# Nanobody variants against a bacterial CENP-V/GFA domain-containing protein

Target sequence: MTAIEISCLCGAVKVRINGEPLVQFYCHCDDCQAVHGGAYIGVAIYPSQAVAVTQGELVSWTLKSLPRQRCAICGTPMIARVLGLGGCGVLAHRLPKGMFKPEFHIQCQHALLPIKDDLPHFAAFPARFGGVDDTVEW

Starting nanobody, numbered sequentially: EVQLVESGGGLVQPGGSLRLSCAASGFTFSKSIMSWVRQAPGKGLEWIGNIFIGGYTFYNPSLQSLVTISRDNSKNTLYLQMNSLRAEDTATYYCARLKEPFGEYDYWGQGTTVTVSS

Predicted structure:
């Protein structure tokens, strides 16, 4: 409910978030592994109107069909534009501690390592987002 | 060639209801994720909602109580039902196709205009 502000690592970019996320998850896809240099990444998707860059500059490039935005100075990844949900993906590592509440893992067919938690581990996507609810055995 | 053609727009009284249609051709409609998006005069695009392959819908929370998206795969047609219309719902309404669940729209219709007179 209360607006929050997040920043890149160097502090030059500020992003205000005013609203609740639409969906939150861990993504194991090859693209996320490549662009973030990690095994998987946490994403919280907010309505686009809830997310505003209030300070600093982002540089943008589109990998396949998803524009991805990072701080122009320090390169901290901040935002991915998810137009198919009317949304703005905020990377969980920039959210205040305790705010990220993931609901499931997606694209686990590409995972670098198994994560044994209590969340569903979808091989691709859950059915409500166009998948078939297939899970991986971890 | 992919084509999306919206229809059913027009003038409607405040408090009224309207159903828009989007006729699809040139692709396998039943295996496609479809969206409705609108643009009020002088405003940016506003996402209304998606309907996924299994029929699951996901709506813009600000519009969720006013709209219902459905599809008829046998007719290659996407629908938008709008209820309790107000002047601020005056807009051009577009259907669009998503390439993948969290991707961008790859095809757009030409739009159909809805005017809600106060």
């Amino acid at each position: 409910m209360t607006a929050i502000e997040i920043s890149c690592l160097c502090g030059a970019v500020k992003v205000r978030i005013n609203g609740e996320p639409l969906v939150q998850f861990y993504c194991h896809c090859d693209d996320c592994q490549a662009v973030h240099g990690g095994a998987y990444i946490g994403v919280a998707i907010y309505p686009s109107q809830a997310v505003a860059v209030t300070q600093g500059e982002l540089v943008s490039w589109t990998l396949k069909s998803l524009p991805r935005q990072r701080c122009a100075i320090c390169g901290t990844p901040m935002i991915a534009r998810v137009l198919g949900l009317g949304g703005c993906g905020v990377l969980a590592h920039r959210l205040p501690k305790g705010m990220f509440k993931p609901e499931f893992h997606i694209q686990c067919q590409h995972a670098l390592l198994p994560i044994k938690d209590d969340l569903p581990h979808f091989a691709a996507f859950p059915a409500r987002f166009g998948g078939v609810d297939d899970t991986v055995e971890w | 060639e992919v084509q999306l053609v919206e229809s059913g727009g027009g003038l409607v009284q405040p408090g009224g209801s309207l159903r828009l249609s989007c006729a699809a051709s040139g692709f396998t409609f039943s295996k496609s994720i479809m969206s409705w998006v609108r643009q009020a005069p002088g405003k940016g695009l506003e996402w209304i909602g998606n309907i996924f392959i299994g029929g699951y819908t996901f709506y813009n929370p600000s519009l969720q109580s006013l709209v219902t998206i459905s599809r008829d795969n046998s007719k290659n047609t996407l629908y938008l039902q709008m209820n309790s219309l107000r002047a601020e719902d005056t807009a051009t309404y577009y259907c669009a196709r998503l390439k993948e669940p969290f991707g961008e729209y790859d095809y757009w219709g030409q739009g159909t205009t809805v005017t809600v007179s106060s």

All structures and binding outcomes here are computed predictions, and none comes from an experiment.

## The CDR2 and CDR3 loops

Trial 1 swaps the binder's phenylalanine 102 to arginine in CDR3. The starting design, the first baseline, has no reliable pose, so its contacts are unknown. Predicted binding stays about the same, and the swap is not kept. Arg102 rests against target Leu66, to no apparent benefit.

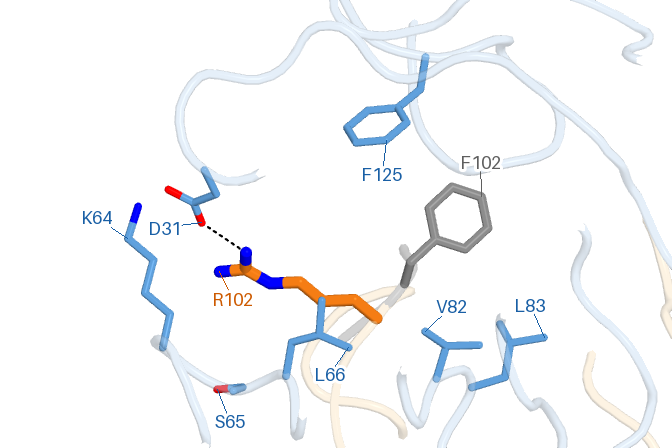
Phenylalanine 102 to arginine near target Leu66 and Phe125, with the old side chain gray, the new one orange and target residues blue. These views use one predicted model apiece and draw its polar contacts as dashes; only those that persist from model to model count as bonds in the text.

Trial 2 swaps tyrosine 56 to methionine in CDR2, and leucine 98 to threonine and glycine 103 to asparagine in CDR3. The variant is predicted to bind worse and is dropped. It cannot be placed reliably either, so no contact explains the loss.

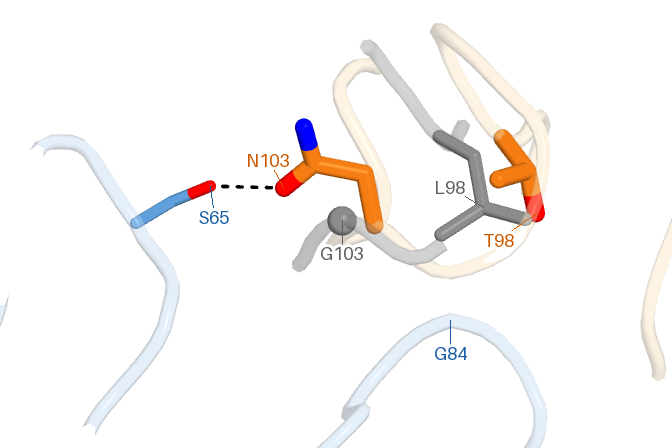
Glycine 103 to asparagine and leucine 98 to threonine, near target Ser65 and Gly84.

Trial 3 swaps isoleucine 53 to proline in CDR2, and leucine 98 to valine and glutamate 104 to aspartate in CDR3. This design is predicted to bind better and becomes the baseline. A defined pose appears, with Pro53 against target Gly130, Val98 against target Gly84 and Asp104 against target Leu83. Shorter side chains and a stiffer CDR2 may allow a closer approach, though the swaps cannot be credited separately.

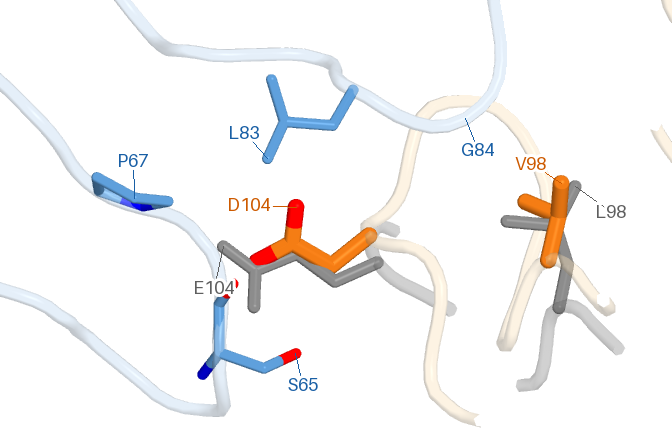
Glutamate 104 to aspartate and leucine 98 to valine, near target Leu83 and Gly84.

Trial 4 swaps lysine 99 to asparagine, aspartate 104 to leucine and tyrosine 105 to isoleucine, all in CDR3. Lys99 grazes target Ser65 and Asp104 meets target Leu83, while Tyr105 lies against target Leu83 and Gly84, hydrogen-bonding to the former's backbone. The prediction is worse binding, so the baseline stands. The pose becomes uncertain, perhaps because branched isoleucine replaces a flat ring poorly.

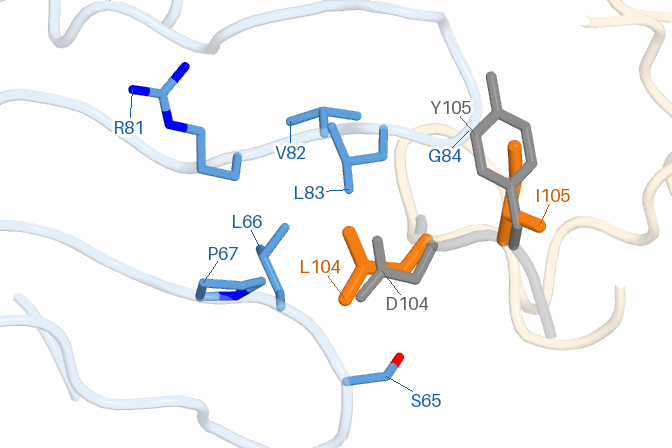
Aspartate 104 to leucine and tyrosine 105 to isoleucine, near target Ser65, Leu83 and Gly84.

## CDR2 positions 50 and 52

Trial 5 swaps asparagine 50 to arginine, tyrosine 56 to leucine and tyrosine 105 to phenylalanine. Asn50 hydrogen-bonds to the target's Gly84 backbone and touches its Leu85. Tyr56 lies against target Arg128 and Phe129, hydrogen-bonding to the arginine, and Tyr105 bonds to target Leu83. The combination is predicted to bind far worse and is set aside. No dependable pose remains, and losing both tyrosine hydroxyls may contribute.

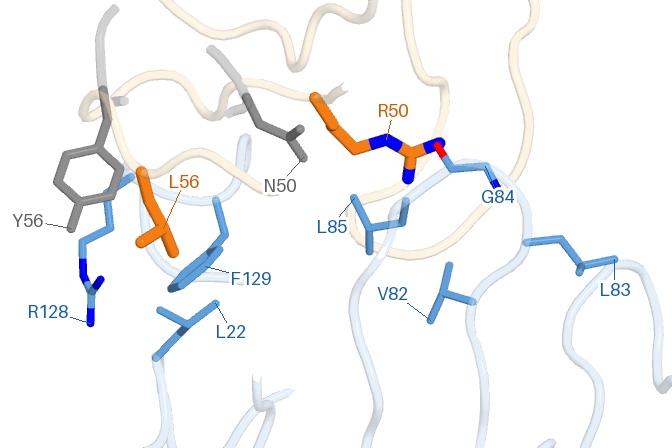
Asparagine 50 to arginine and tyrosine 56 to leucine, near target Gly84, Leu85, Arg128 and Phe129.

Trial 6 swaps asparagine 50 to arginine and aspartate 104 to glutamate, where the old residues touch the target stretch from Leu83 to Leu85. The pair is predicted to bind worse and is dropped. Its placement is unclear, but the longer side chains may lack room in this baseline.

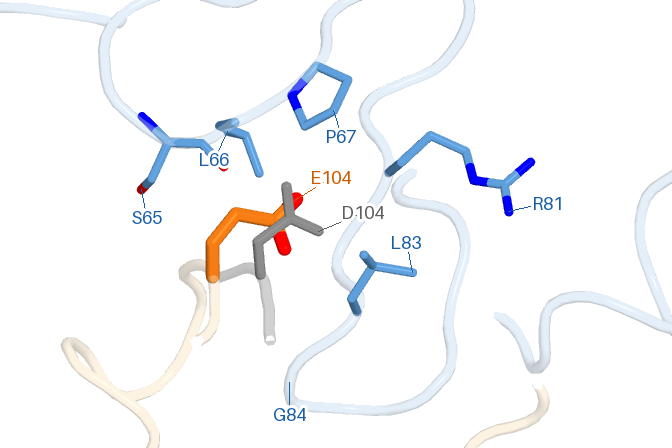
Aspartate 104 to glutamate, near target Ser65, Arg81 and Leu83.

Trial 7 swaps phenylalanine 52 to histidine and tyrosine 105 to phenylalanine. Phe52 presses on target Leu85, Arg128 and Phe129, and Tyr105 on target Leu83 and Gly84. Predicted binding is far worse, leaving the baseline unchanged. There is no trustworthy pose to inspect. Histidine keeps much of the bulk while adding polarity, which may suit these largely nonpolar neighbours poorly.

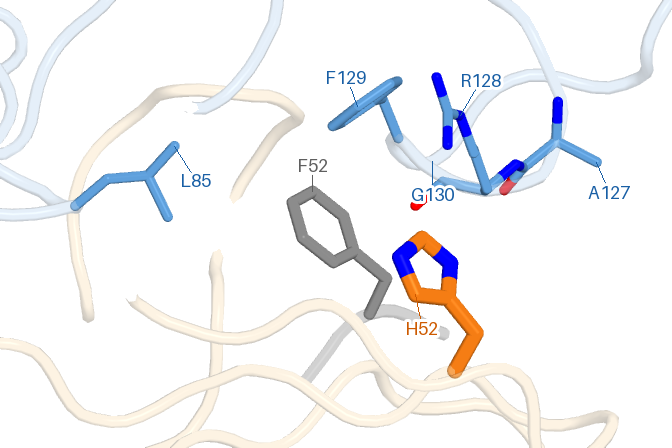
Phenylalanine 52 to histidine, near target Leu85, Arg128 and Phe129.

Trial 8 swaps only phenylalanine 52 to alanine, removing the ring that meets target Leu85, Arg128 and Phe129. The design is predicted to bind far better and is the new baseline. Ala52 just brushes the target loop from Ala127 to Gly130. Binder Ile33, in CDR1, now reaches target Gly130, and Tyr56 trades target Phe129 for Ala127, while Asn50 leaves target Leu85 and Pro53 leaves target Gly130. Despite its contacts, the ring probably keeps the surrounding surfaces from settling together.

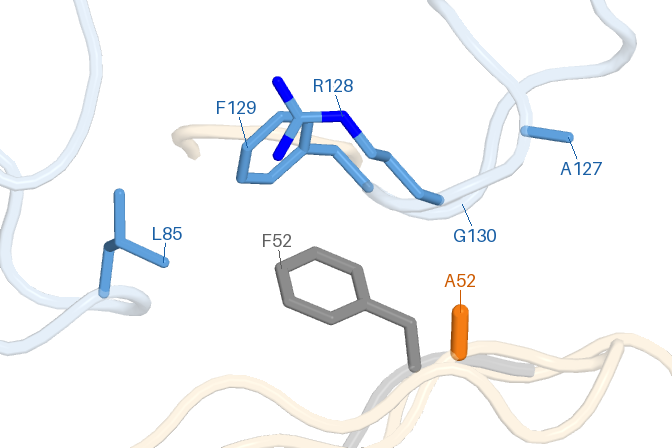
Phenylalanine 52 to alanine, near target Leu85 and Ala127 to Gly130.

## The tip of CDR3

Trial 9 swaps proline 101 to valine, glycine 103 to threonine and tyrosine 105 to valine. Pro101 sits on target Phe125, Phe129 and Gly130, Gly103 shares a backbone hydrogen bond with target Gly84, and Tyr105 covers target Leu83 and Gly84. The result is predicted to bind far worse and is discarded. Val101 keeps both phenylalanines but misses target Gly130, Thr103 bonds to the target's Leu83 backbone instead, and Val105 hardly reaches the surface. Binder Phe102 also loses target Ile45, and framework Pro61 loses target Pro47, suggesting that the branched residues displace the binder.

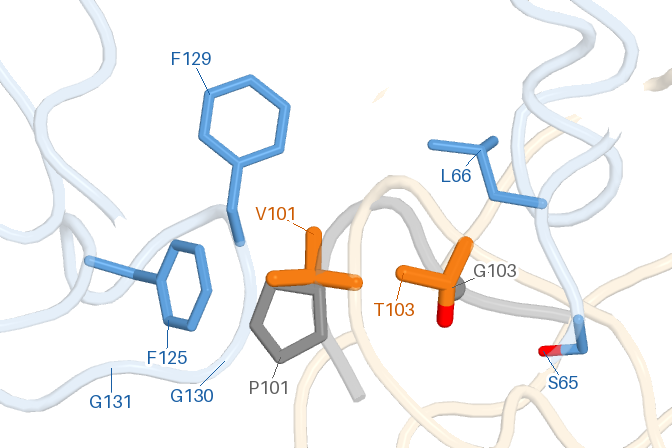
Proline 101 to valine and glycine 103 to threonine, near target Phe125, Phe129 and Gly130.

Trial 10 swaps tyrosine 56 to leucine, proline 101 to methionine and aspartate 104 to glutamate. Tyr56 touches target Ala127 and Arg128, Pro101 lies by the target phenylalanines, and Asp104 touches target Ser65 and Leu83. Much worse binding is predicted, and the baseline holds. The pose is unresolved, possibly in part because CDR3 loses proline's rigidity.

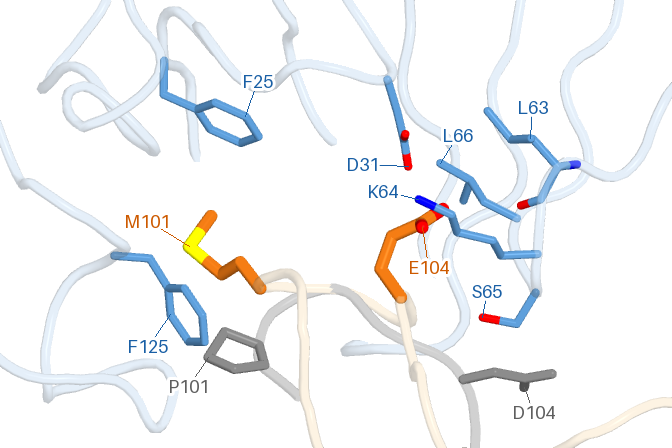
Proline 101 to methionine and aspartate 104 to glutamate, near target Ser65, Leu66 and Phe125.

Trial 11 swaps phenylalanine 102 to methionine and glycine 103 to isoleucine. Phe102 nestles among target Phe25, Ile45, Leu85, Ile106, Phe125 and Phe129, next to the bond between Gly103 and target Gly84. This variant is predicted to bind far worse and is not kept. It has no reliable placement. Methionine may fill the hydrophobic pocket less well, and isoleucine may obstruct the backbone's close approach.

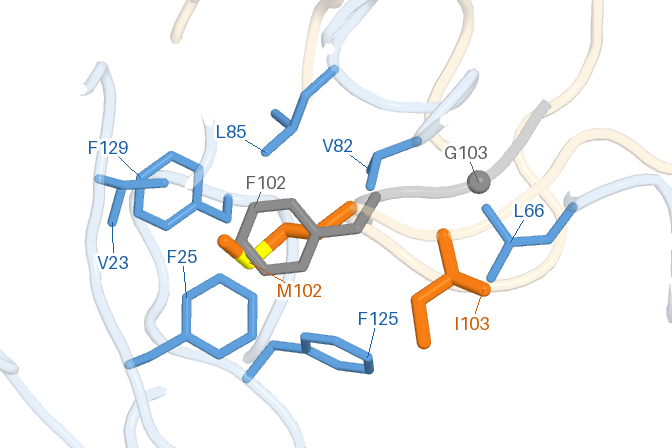
Phenylalanine 102 to methionine and glycine 103 to isoleucine, near target Phe25, Leu85, Phe125 and Phe129.

## Around target Gly84 and Phe129

Trial 12 swaps asparagine 50 to arginine and tyrosine 105 to phenylalanine. The old residues hydrogen-bond to the target backbone at Gly84 and Leu83, respectively. The pair is predicted to bind better and enters the baseline. Arg50 keeps the bond to target Gly84, adds one to the target's Phe129 backbone and touches its Leu85. Phe105 retains the ring's packing without the hydroxyl. Binder Phe58 and Pro61 lose target Leu22, and Pro101 loses target Gly130. Both swaps also appear in trial 5, so their value seems to depend on context, perhaps the room left by Ala52 or the retained Tyr56.

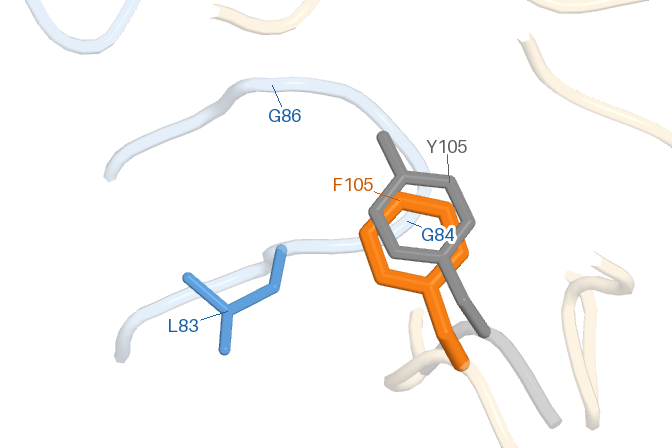
Tyrosine 105 to phenylalanine, near target Leu83, Gly84 and Gly86.

Trial 13 swaps arginine 50 to asparagine and glycine 54 to arginine in CDR2. Arg50 bridges target Gly84 and Phe129, whereas Gly54 has no lasting contact. The design is predicted to bind worse and is dropped. Asn50 bonds only to target Gly84, Arg54 touches target Ala127, and Val98 loses target Gly84. The contacts with target Leu22 and Gly130 lost in trial 12 return, but apparently do not make up for the bridge.

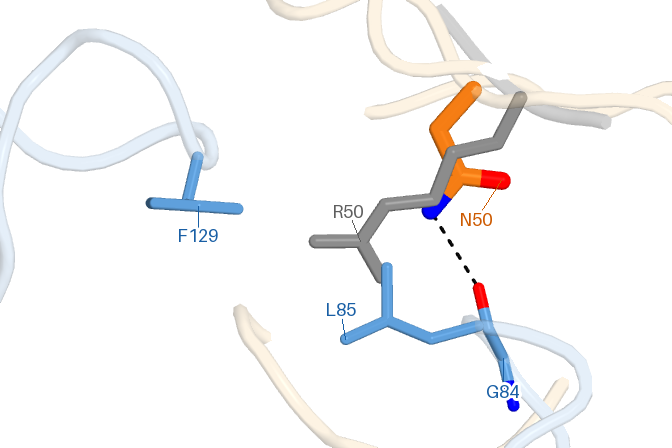
Arginine 50 to asparagine, near target Gly84, Leu85 and Phe129.

Trial 14 swaps alanine 52 to phenylalanine, tyrosine 56 to leucine and proline 101 to leucine. Ala52 skims target Ala127, Arg128 and Gly130, Tyr56 leans on target Arg128, and Pro101 on target Phe125 and Phe129. Binding is predicted to be far worse, so the baseline stays. No clear pose emerges. Renewed crowding at position 52 would fit trial 8, though the other swaps may contribute.

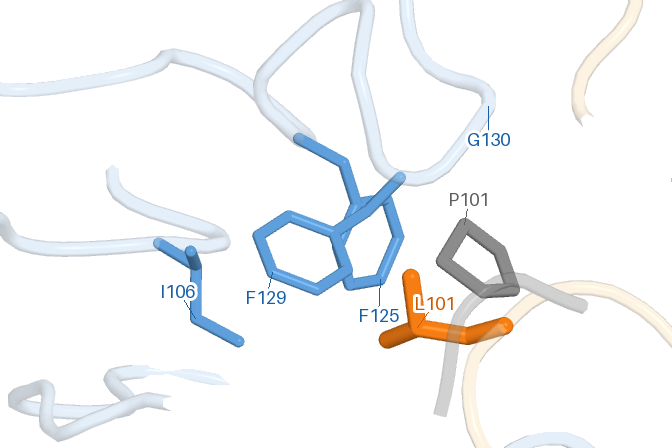
Proline 101 to leucine, with the variant laid onto the earlier design's pose, near target Phe125, Phe129 and Gly130.

Trial 15 swaps phenylalanine 102 to leucine, aspartate 104 to serine and phenylalanine 105 to leucine. Phe102 fills the hydrophobic pocket, Asp104 meets target Ser65 and Leu83, and Phe105 covers target Leu83 and Gly84. These swaps give a design predicted to bind worse, and none is kept. Leu102 no longer reaches target Ile45, Leu85 or Ile106, Ser104 loses target Ser65, and Leu105 loses target Leu83. Arg50 gives up its bond to target Phe129, although Pro61 regains target Leu22. The smaller side chains probably leave the site underfilled.

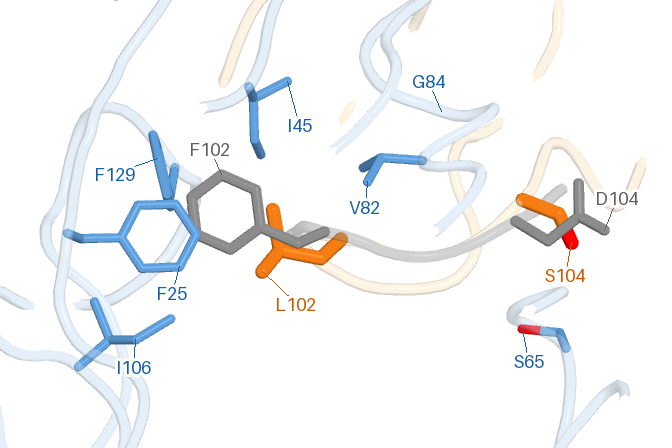
Phenylalanine 102 to leucine and aspartate 104 to serine, near target Phe25, Ile45, Ser65 and Ile106.

Trial 16 swaps arginine 50 to asparagine, glycine 54 to arginine and phenylalanine 58 to leucine, all in CDR2. Arg50 forms its backbone bridge, Gly54 has no steady partner, and Phe58 rests on target Leu85 and Phe129. The variant is predicted to bind better and becomes the baseline. Leu58 keeps both partners, and Asn50 bonds only to target Gly84. Arg54 touches target Ala127, hydrogen-bonds to the target's Val132 backbone and forms a salt bridge with its Asp133. Framework Trp47 and Pro61 gain target Leu22, Pro101 regains target Gly130, and Asp104 loses target Ser65. Only Leu58 separates this design from trial 13, so it makes the difference in this setting, plausibly by allowing a shift that brings Arg54 to the target's aspartate.

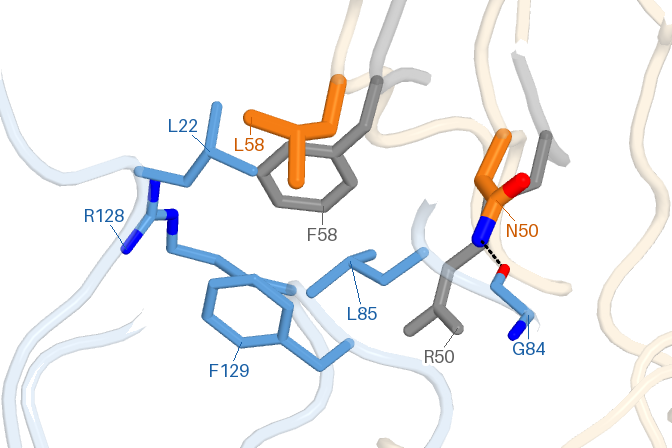
Phenylalanine 58 to leucine and arginine 50 to asparagine, near target Leu22, Gly84, Leu85 and Phe129.

## The whole interface

The trial 16 design is the best overall, with a confidently modelled interface, and is predicted to bind far better than the start. It carries forward Ala52, Pro53, Arg54, Leu58, Val98, Asp104 and Phe105.

Final sequence: EVQLVESGGGLVQPGGSLRLSCAASGFTFSKSIMSWVRQAPGKGLEWIGNIAPRGYTLYNPSLQSLVTISRDNSKNTLYLQMNSLRAEDTATYYCARVKEPFGDFDYWGQGTTVTVSS

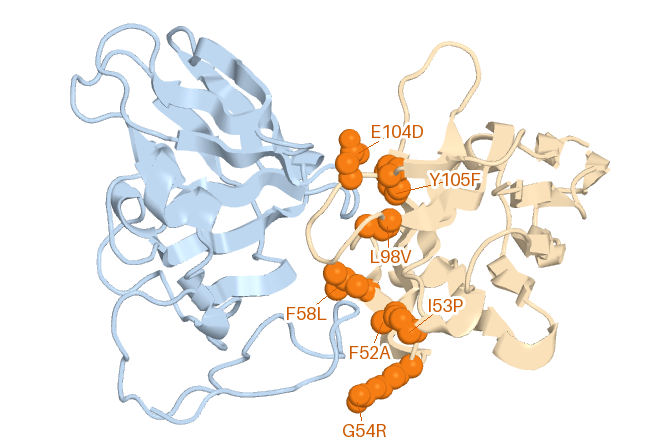
The final complex, with the target pale blue, the binder pale orange and side chains that differ from the start as orange spheres.

In CDR3, the predictions favor an aromatic Phe102 in the target's hydrophobic pocket, flanked by rigid Pro101 against target Phe125 and Phe129 and by Gly103 paired with the target's Gly84 backbone. Compact Val98, short Asp104 and a ring at 105 cover target Leu83 and Gly84, and that ring appears not to need a hydroxyl.

In CDR2, they favor a small residue at 52, tyrosine at 56 beside target Arg128, and a hydrogen-bond donor at 50 for target Gly84, with the choice of asparagine or arginine depending on its neighbours. Leucine at 58 goes well with a positive charge at 54 facing target Asp133. The framework adds nonpolar contact from Trp47 and Pro61 around target Leu22, and a hydrogen bond from Asn60 to target Gln49.

The predictions argue most directly against a ring at binder position 52. They also disfavor replacing Tyr56, Pro101 or Gly103, lengthening Asp104, or trading the rings at 102 and 105 for aliphatic side chains, although that evidence comes from combined swaps.